# Side-chain replacements in a minibinder against 2-C-methyl-D-erythritol 4-phosphate cytidylyltransferase

The target was 2-C-methyl-D-erythritol 4-phosphate cytidylyltransferase from Rubrobacter xylanophilus.

Target sequence: MSGAVALVLAGGSGTRMGRPKQFIELLGRPALYHTLRAFQEAREVERIYAVGEEERIRDLASGCGIDKLCGCARPGESRALSARNGLLLCGEEDGVICLIHDGSRCLVTPQLIGRVVRAVEEGADGAIPAVPVPDTIKVADGERVLKTLDRSSLRAAQTPQAFRLGLLRRVFSAPEEVLREATDDASLVERAGGEVRLVPGERTNIKLTSPEDLVLAEAILAARERRGSRL

Starting binder sequence: GLTYQENFVGLLKIFERNLQNGDFDVDIREAAREQLRANGYDGSPEDVQDFVDRAADHFELLSEVIRELD

This is the structural model for those sequences.
């Protein structure tokens, strides 16, 4: 039994993507509720910390079976600064595995969460889910193409991204300028010389960025609910 | 006419309904073109092609999910 903790990033400054969309309802519940439910249902996760608007997050979790939610930190000015605020709230020992997850990825599954945790348990410094890149990627300088990357060697990173708390505490002690430039948590670990392993991601594990994403997410959630209720 | 986004949302709801009813035999690209035509969409040819391509991608993902849950 892993006893991992989850840190769910669910808000930020007015410039953070997805903040209003995290509270848009899908099947009568905020998108963030579906995110928290996945971590609640993951047997590897013991505690959930959130970063965002505390009263709103506690209200949506209250009475909805999200018993693992045990703390909420204020957002920072960037994703990495928000994660740092959440890490300061985590009281667990350095050896405990922590998953950092974008709250706007409301289609994450307990199976994916478990897969990422197990990779760290098996010896990786960190583990992240990733999927193949479907499009050809060009390196550009303004309007000029510099080169085409080999798609077969590329992966699109997702969350949750899992690491031991001790490692996260060390890498998030970097100067704020370094933290603000990071686009994900794994990049900070890589910068510190840690080995990050890939696990298979899920094509359904999308960020909600547009109205189309919301309709797709609701359809996927509805399909999942119908299969569960047929028992 | 409806905007790109309004047409896309409408089309996705139709796809979801059809797939839930077991109708996986859909000409996605023609359905997407008909959606835009029926609702008076006046975007560029490039926007129409992008719409059609994205619709096909979204239908495939949704259909995979529904099939795997069966």
């Amino acid at each position: 039994m892993s006893g991992a903790v989850a840190l769910v990033l669910a808000g930020g400054s007015g410039t953070r993507m997805g903040r209003p969309k995290q509270f848009i309802e899908l099947l009568g519940r905020p998108a963030l509720y579906h995110t928290l439910r996945a971590f609640q249902e993951a047997r590897e996760v013991e505690r959930i910390y959130a970063v965002g608007e505390e009263e709103r997050i506690r209200d949506l979790a209250s009475g909805c079976g999200i018993d693992k939610l045990c703390g909420c930190a204020r957002p920072g000015e960037s994703r990495a600064l928000s994660a740092r605020n959440g890490l300061l709230l985590c009281g667990e020992e350095d050896g405990v595995i922590c998953l950092i997850h974008d709250g706007s990825r409301c289609l994450v599954t307990p199976q994916l969460i478990g897969r990422v945790v197990r990779a760290v348990e098996e010896g990786a410094d960190g583990a992240i889910p990733a999927v193949p890149v479907p499009d050809t990627i060009k390196v550009a300088d303004g309007e000029r193409v510099l080169k085409t990357l080999d798609r077969s060697s590329l992966r699109a990173a997702q969350t949750p991204q899992a690491f031991r708390l001790g490692l996260l505490r060390r890498v998030f002690s970097a100067p704020e300028e370094v933290l603000r430039e990071a686009t994900d948590d794994a990049s900070l670990v890589e910068r510190a010389g840690g080995e990050v392993r890939l696990v298979p991601g899920e094509r359904t594990n999308i960020k909600l960025t547009s109205p189309e994403d919301l309709v797709l997410a609701e359809a996927i959630l509805a399909a999942r609910e119908r299969r569960g209720s047929r028992l | 006419g409806l905007t790109y986004q309004e047409n896309f949302v409408g089309l996705l709801k139709i796809f979801e309904r059809n797939l839930q009813n077991g109708d996986f035999d859909v000409d996605i690209r023609e359905a997407a073109r008909e959606q835009l035509r029926a609702n008076g969409y006046d975007g560029s040819p490039e926007d129409v092609q992008d719409f059609v391509d994205r619709a096909a991608d979204h239908f495939e993902l949704l259909s995979e999910v529904i099939r795997e849950l069966d």

All structures and binding changes described here were computed predictions, not experimental observations.

## Round 1: Lys13→Trp

The modeled complex suggested that Lys13→Trp loosened binding relative to the starting design, which remained the incumbent. In binder helix 1, lysine had only grazed target Val215. With tryptophan, the binder could not be placed reliably, perhaps because the bulky ring did not fit there.

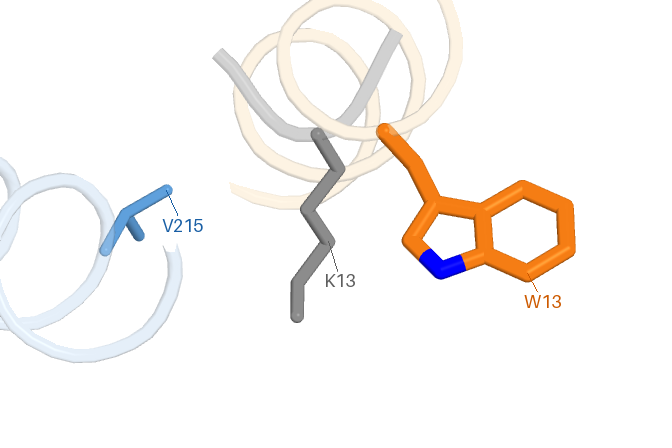
Lys13→Trp near target Val215, with the old side chain gray, the new one orange and the target residue blue. The close-ups each come from a single predicted structure, whose polar contacts are dashed; the description keeps to bonds found in a majority of the models.

## Round 2: Arg54→Glu, Asp57→Ser and Leu69→Ala

My read of the prediction for Arg54→Glu, Asp57→Ser and Leu69→Ala was a probable loss in affinity, so the incumbent stayed. In binder helix 3, Arg54 had formed a salt bridge with target Glu212, Asp57 had brushed target Arg203, and Leu69 had rested against target Ala223 and Arg227. No dependable binding arrangement emerged. Charge repulsion at 54 and lost packing at 69 were plausible but inseparable causes.

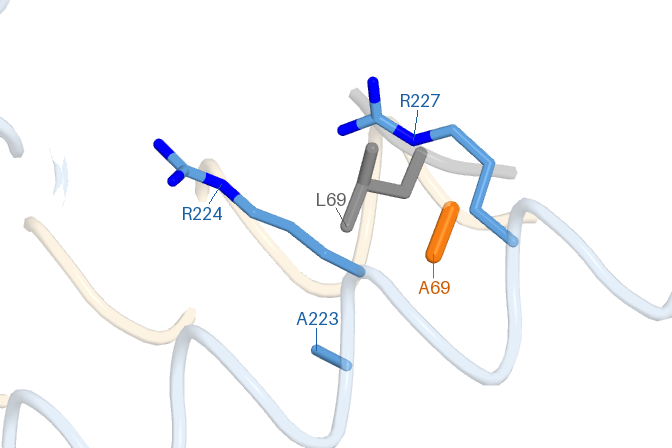
Leu69→Ala with target Ala223, Arg224 and Arg227.

## Round 3: Arg54→Asn, His58→Asp and Leu61→Asp

The prediction flagged Arg54→Asn, His58→Asp and Leu61→Asp for a possible affinity loss, and they were dropped. Besides removing the charge paired with target Glu212, they put carboxylates where helix 3 had leaned on target Leu216 (through His58) and Arg203 (through Leu61). Burying such charges may have been costly, though the variant's position was too uncertain to tell.

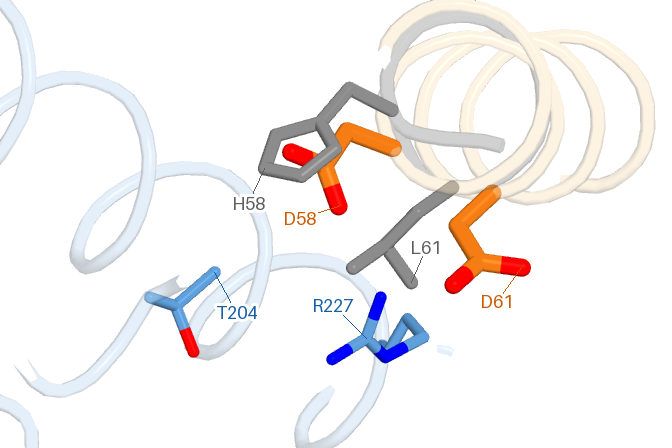
Leu61→Asp and His58→Asp, with the old binder overlaid on the new pose, and target Thr204 and Arg227.

## Round 4: Gln20→Glu and Ile66→Phe

Judged against the incumbent, Gln20→Glu and Ile66→Phe conferred essentially no change in predicted binding, and neither was kept. Both sites had made only marginal contact. Now Glu20 in helix 1 formed a salt bridge with target Arg226, as did binder Glu16, and Phe66 in helix 3 lay against target Ala223. Among other shifts, however, binder Gln5, Glu16 and Leu69 lost packing contacts, possibly cancelling the gains.

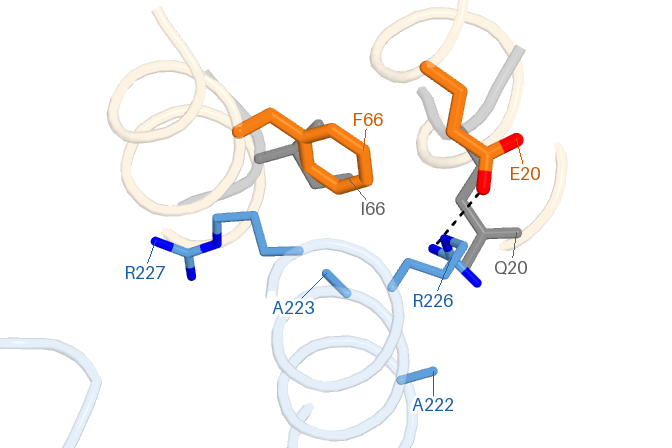
Ile66→Phe and Gln20→Glu with target Ala222, Ala223, Arg226 and Arg227.

## Round 5: Glu16→Val, Asp47→Ala and Asp57→Arg

With Glu16→Val, Asp47→Ala and Asp57→Arg, predicted binding went up sharply, and this variant became the incumbent. In helix 1, Val16 kept the contact with target Ala219, offering a nonpolar partner for its methyl group. In helix 3, where Asp57 had merely skimmed target Arg203, Arg57 reached a target loop, packing against Pro134 and forming a salt bridge with Asp135.

Binder position 47 had no steady contact before or after, while His58 lost its contact with target Leu216, and Leu62 with target Ala219. The new loop contact seemed a likely contributor, but no replacement was tested alone.

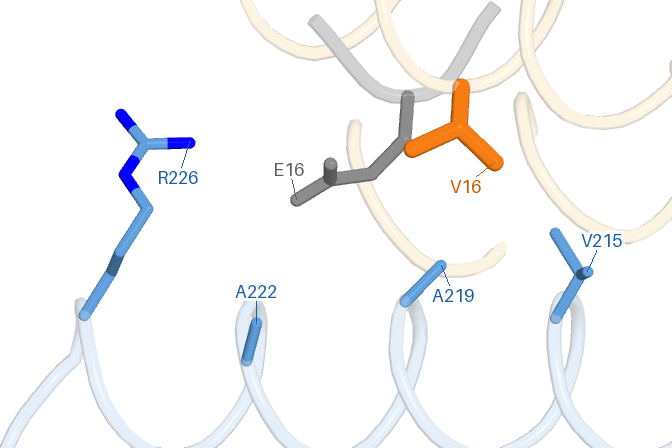
Glu16→Val with target Val215, Ala219, Ala222 and Arg226.

## Round 6: Glu64→Tyr

The modeled complex suggested that Glu64→Tyr left binding about the same, so the incumbent stood. This helix 3 position lost its salt bridge with target Arg203, and tyrosine found no lasting partner. Binder Glu60 paired with that arginine instead, which may have compensated.

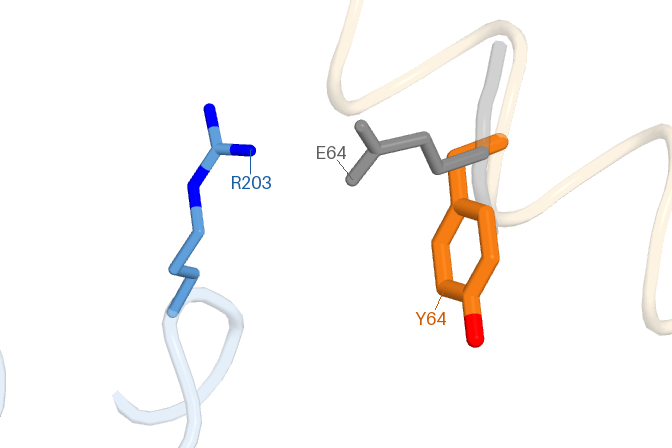
Glu64→Tyr with target Arg203.

## Round 7: Val16→Tyr, Arg57→Asp and Arg67→Ile

I read the prediction for Val16→Tyr, Arg57→Asp and Arg67→Ile as probably a large loss in affinity, and the set was discarded. The model gave no trustworthy placement. Aspartate at 57 could not preserve the salt bridge to target Asp135, and tyrosine may have crowded target Ala219 where valine had fitted. Binder Arg67 had made no steady contact, though its replacement could not be ruled out as a cause.

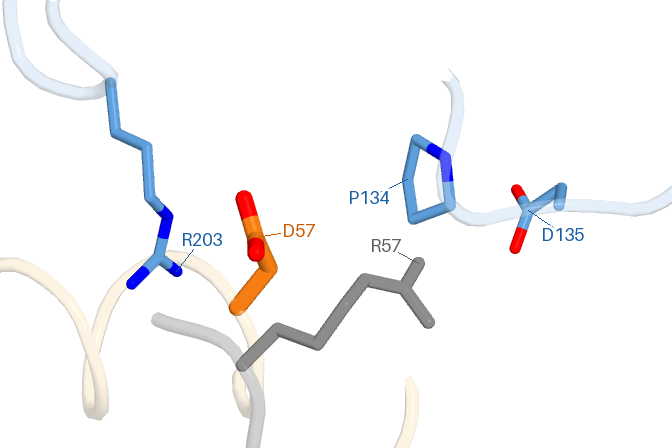
Arg57→Asp with target Pro134, Asp135 and Arg203.

## Round 8: Arg54→Leu

Arg54→Leu was flagged for a possible large loss in computed affinity and was not kept. Leucine could not reproduce the salt bridge from helix 3 to target Glu212, and the binder no longer docked convincingly. This lone replacement suggested that the positive charge mattered, consistent with the earlier variants carrying glutamate or asparagine there.

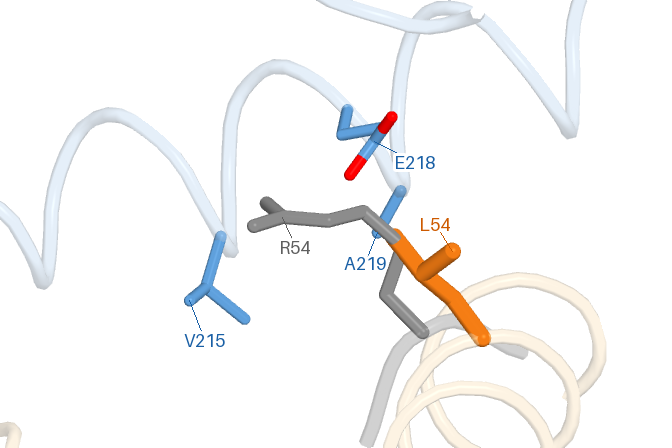
Arg54→Leu, with the old binder overlaid on the new pose, and target Val215, Glu218 and Ala219.

## Round 9: Phe8→His and Leu69→Asp

Judged against the incumbent, Phe8→His and Leu69→Asp conferred greatly diminished predicted binding, and both were dropped. Phe8 in helix 1 had lain against target Glu212, and Leu69 against target Ala223, Arg224 and Arg227. The new complex was poorly defined. Arginine has a hydrocarbon stem as well as a charged tip, so a short, charged aspartate may have been a poor substitute for leucine, although His8 could also have contributed.

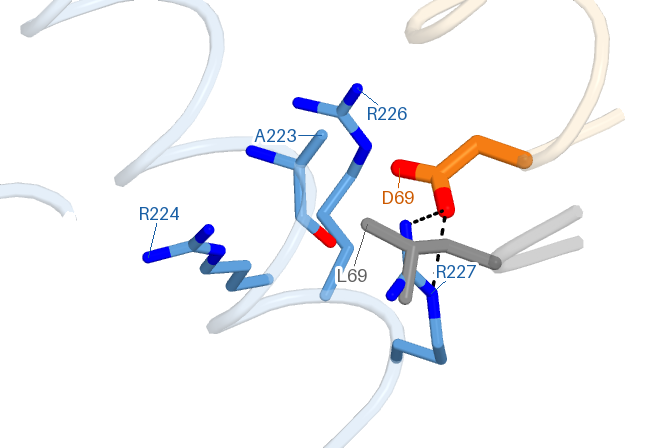
Leu69→Asp with target Ala223, Arg224, Arg226 and Arg227.

## Round 10: Arg57→Met and Leu61→Thr

With Arg57→Met and Leu61→Thr, predicted binding went down steeply, leaving the incumbent in place. Methionine lacked the charge to pair with target Asp135, and threonine offered less nonpolar surface where leucine had met target Arg203 and Leu216. Either helix 3 change might have explained why no reliable pose was found.

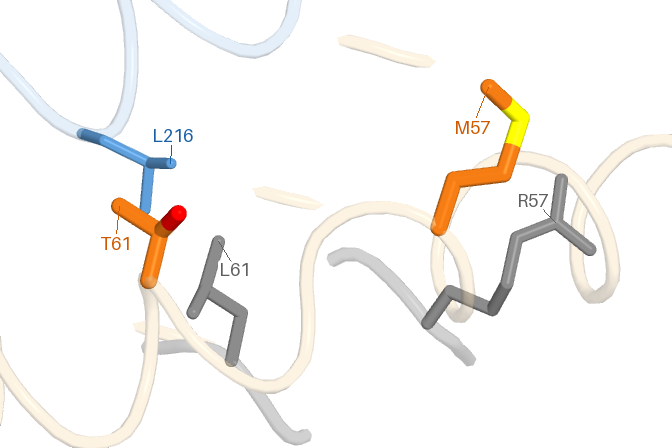
Leu61→Thr and Arg57→Met, with the old binder overlaid on the new pose, and target Leu216.

## Round 11: Phe8→Met

The modeled complex suggested that Phe8→Met tightened binding, making this variant the incumbent. Methionine packed against target Glu212 as phenylalanine had, and binder His58 regained contact with target Leu216. A flexible chain in place of a rigid ring may have let helices 1 and 3 settle better on the target.

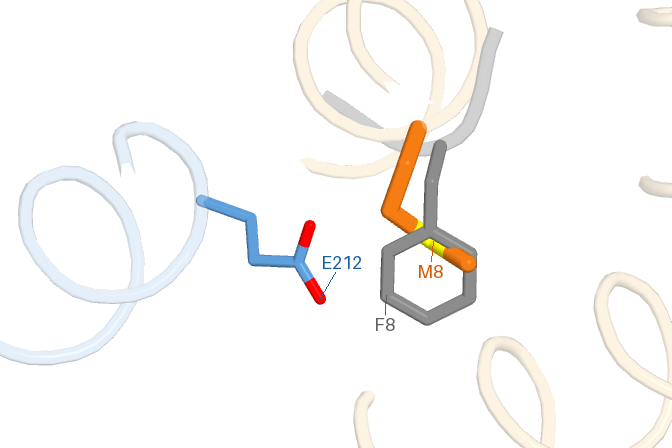
Phe8→Met with target Glu212.

## Round 12: Glu64→Asp and Asp70→Gln

My read on Glu64→Asp and Asp70→Gln was a probable gain in predicted affinity, and both entered the incumbent. The shorter Asp64 retained the salt bridge with target Arg203. At the binder's tail, position 70 traded a glancing contact with target Arg227 for one with Arg230. These small differences did not explain the gain.

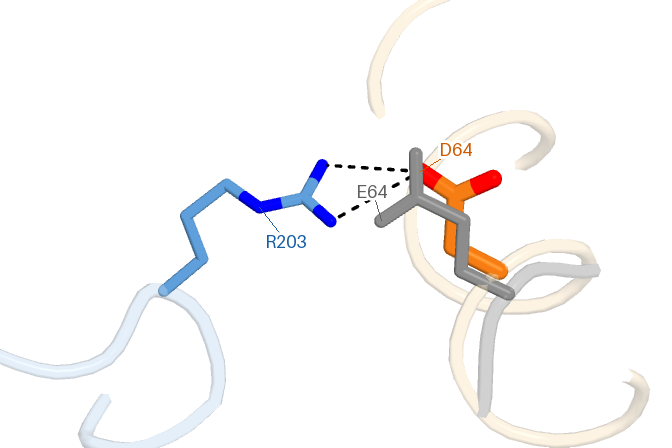
Glu64→Asp with target Arg203.

## Round 13: Leu69→Trp

The prediction flagged Leu69→Trp as possibly neutral for affinity, so leucine stayed. At the end of helix 3, tryptophan still met target Ala223 and Arg227 but lost Arg224, while binder His58 gained packing and a hydrogen bond with target Glu212. The extra bulk appeared tolerated but unrewarded.

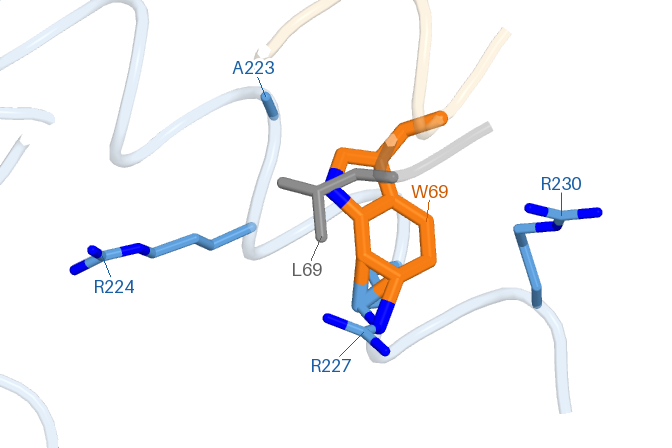
Leu69→Trp with target Ala223, Arg224, Arg227 and Arg230.

## Round 14: Gln5→Tyr and Leu69→His

With Gln5→Tyr and Leu69→His, predicted binding stayed roughly put, and the incumbent held. In helix 1, Tyr5 kept the contact with target Pro211 and added Glu212. Binder His69 packed against target Ala223 and Arg224, exchanging the Arg227 contact for a backbone hydrogen bond with Arg226. The changes may simply have balanced.

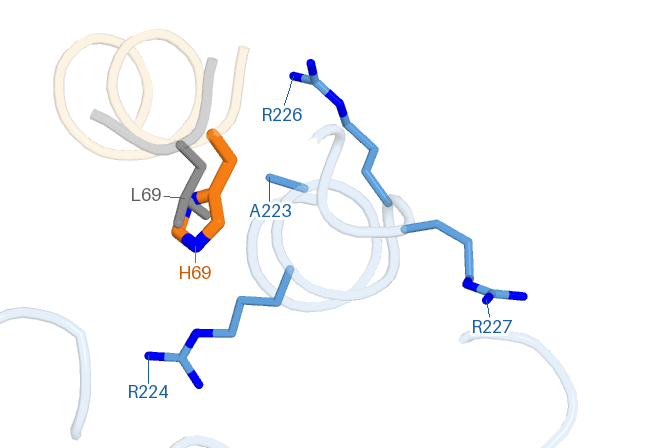
Leu69→His with target Ala223, Arg224, Arg226 and Arg227.

## The final design and what the target wants

The best design came from round 12 and ranked far above the start in predicted binding. It carried Phe8→Met, Glu16→Val, Asp47→Ala, Asp57→Arg, Glu64→Asp and Asp70→Gln.

Final binder sequence: GLTYQENMVGLLKIFVRNLQNGDFDVDIREAAREQLRANGYDGSPEAVQDFVDRAARHFELLSDVIRELQ

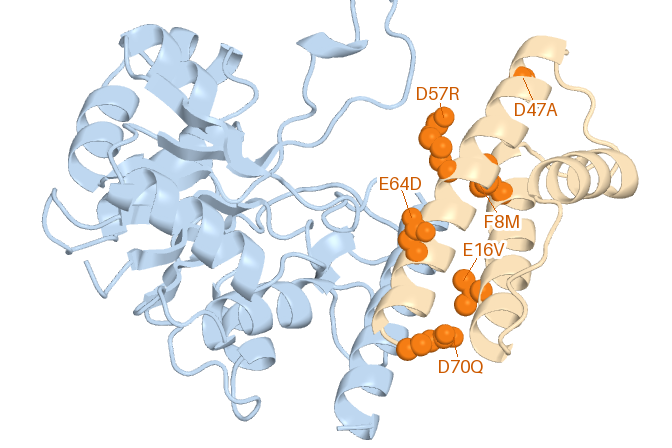
The final complex, with the target pale blue, the binder pale orange and side chains differing from the start as orange spheres.

The predictions favored largely nonpolar packing along the target helix running from Pro211 through Arg227, supplied by binder Met8, Val9, Leu12 and Val16 in helix 1 and His58, Leu62, Val65 and Leu69 in helix 3. They also favored complementary charges: arginine at 57 for target Asp135, and an acid at 64, or possibly 60, for target Arg203, against which binder Leu61 packed. Binder Arg54 seemed worth keeping, although its salt bridge to target Glu212 was not among the final contacts.

The predictions disfavored tryptophan at binder position 13 and leucine at 54. Less certainly, because these came in combinations, they argued against tyrosine at 16, histidine at 8, losing arginine at 57, aspartate at 58, small polar residues at 61, and alanine or aspartate at 69.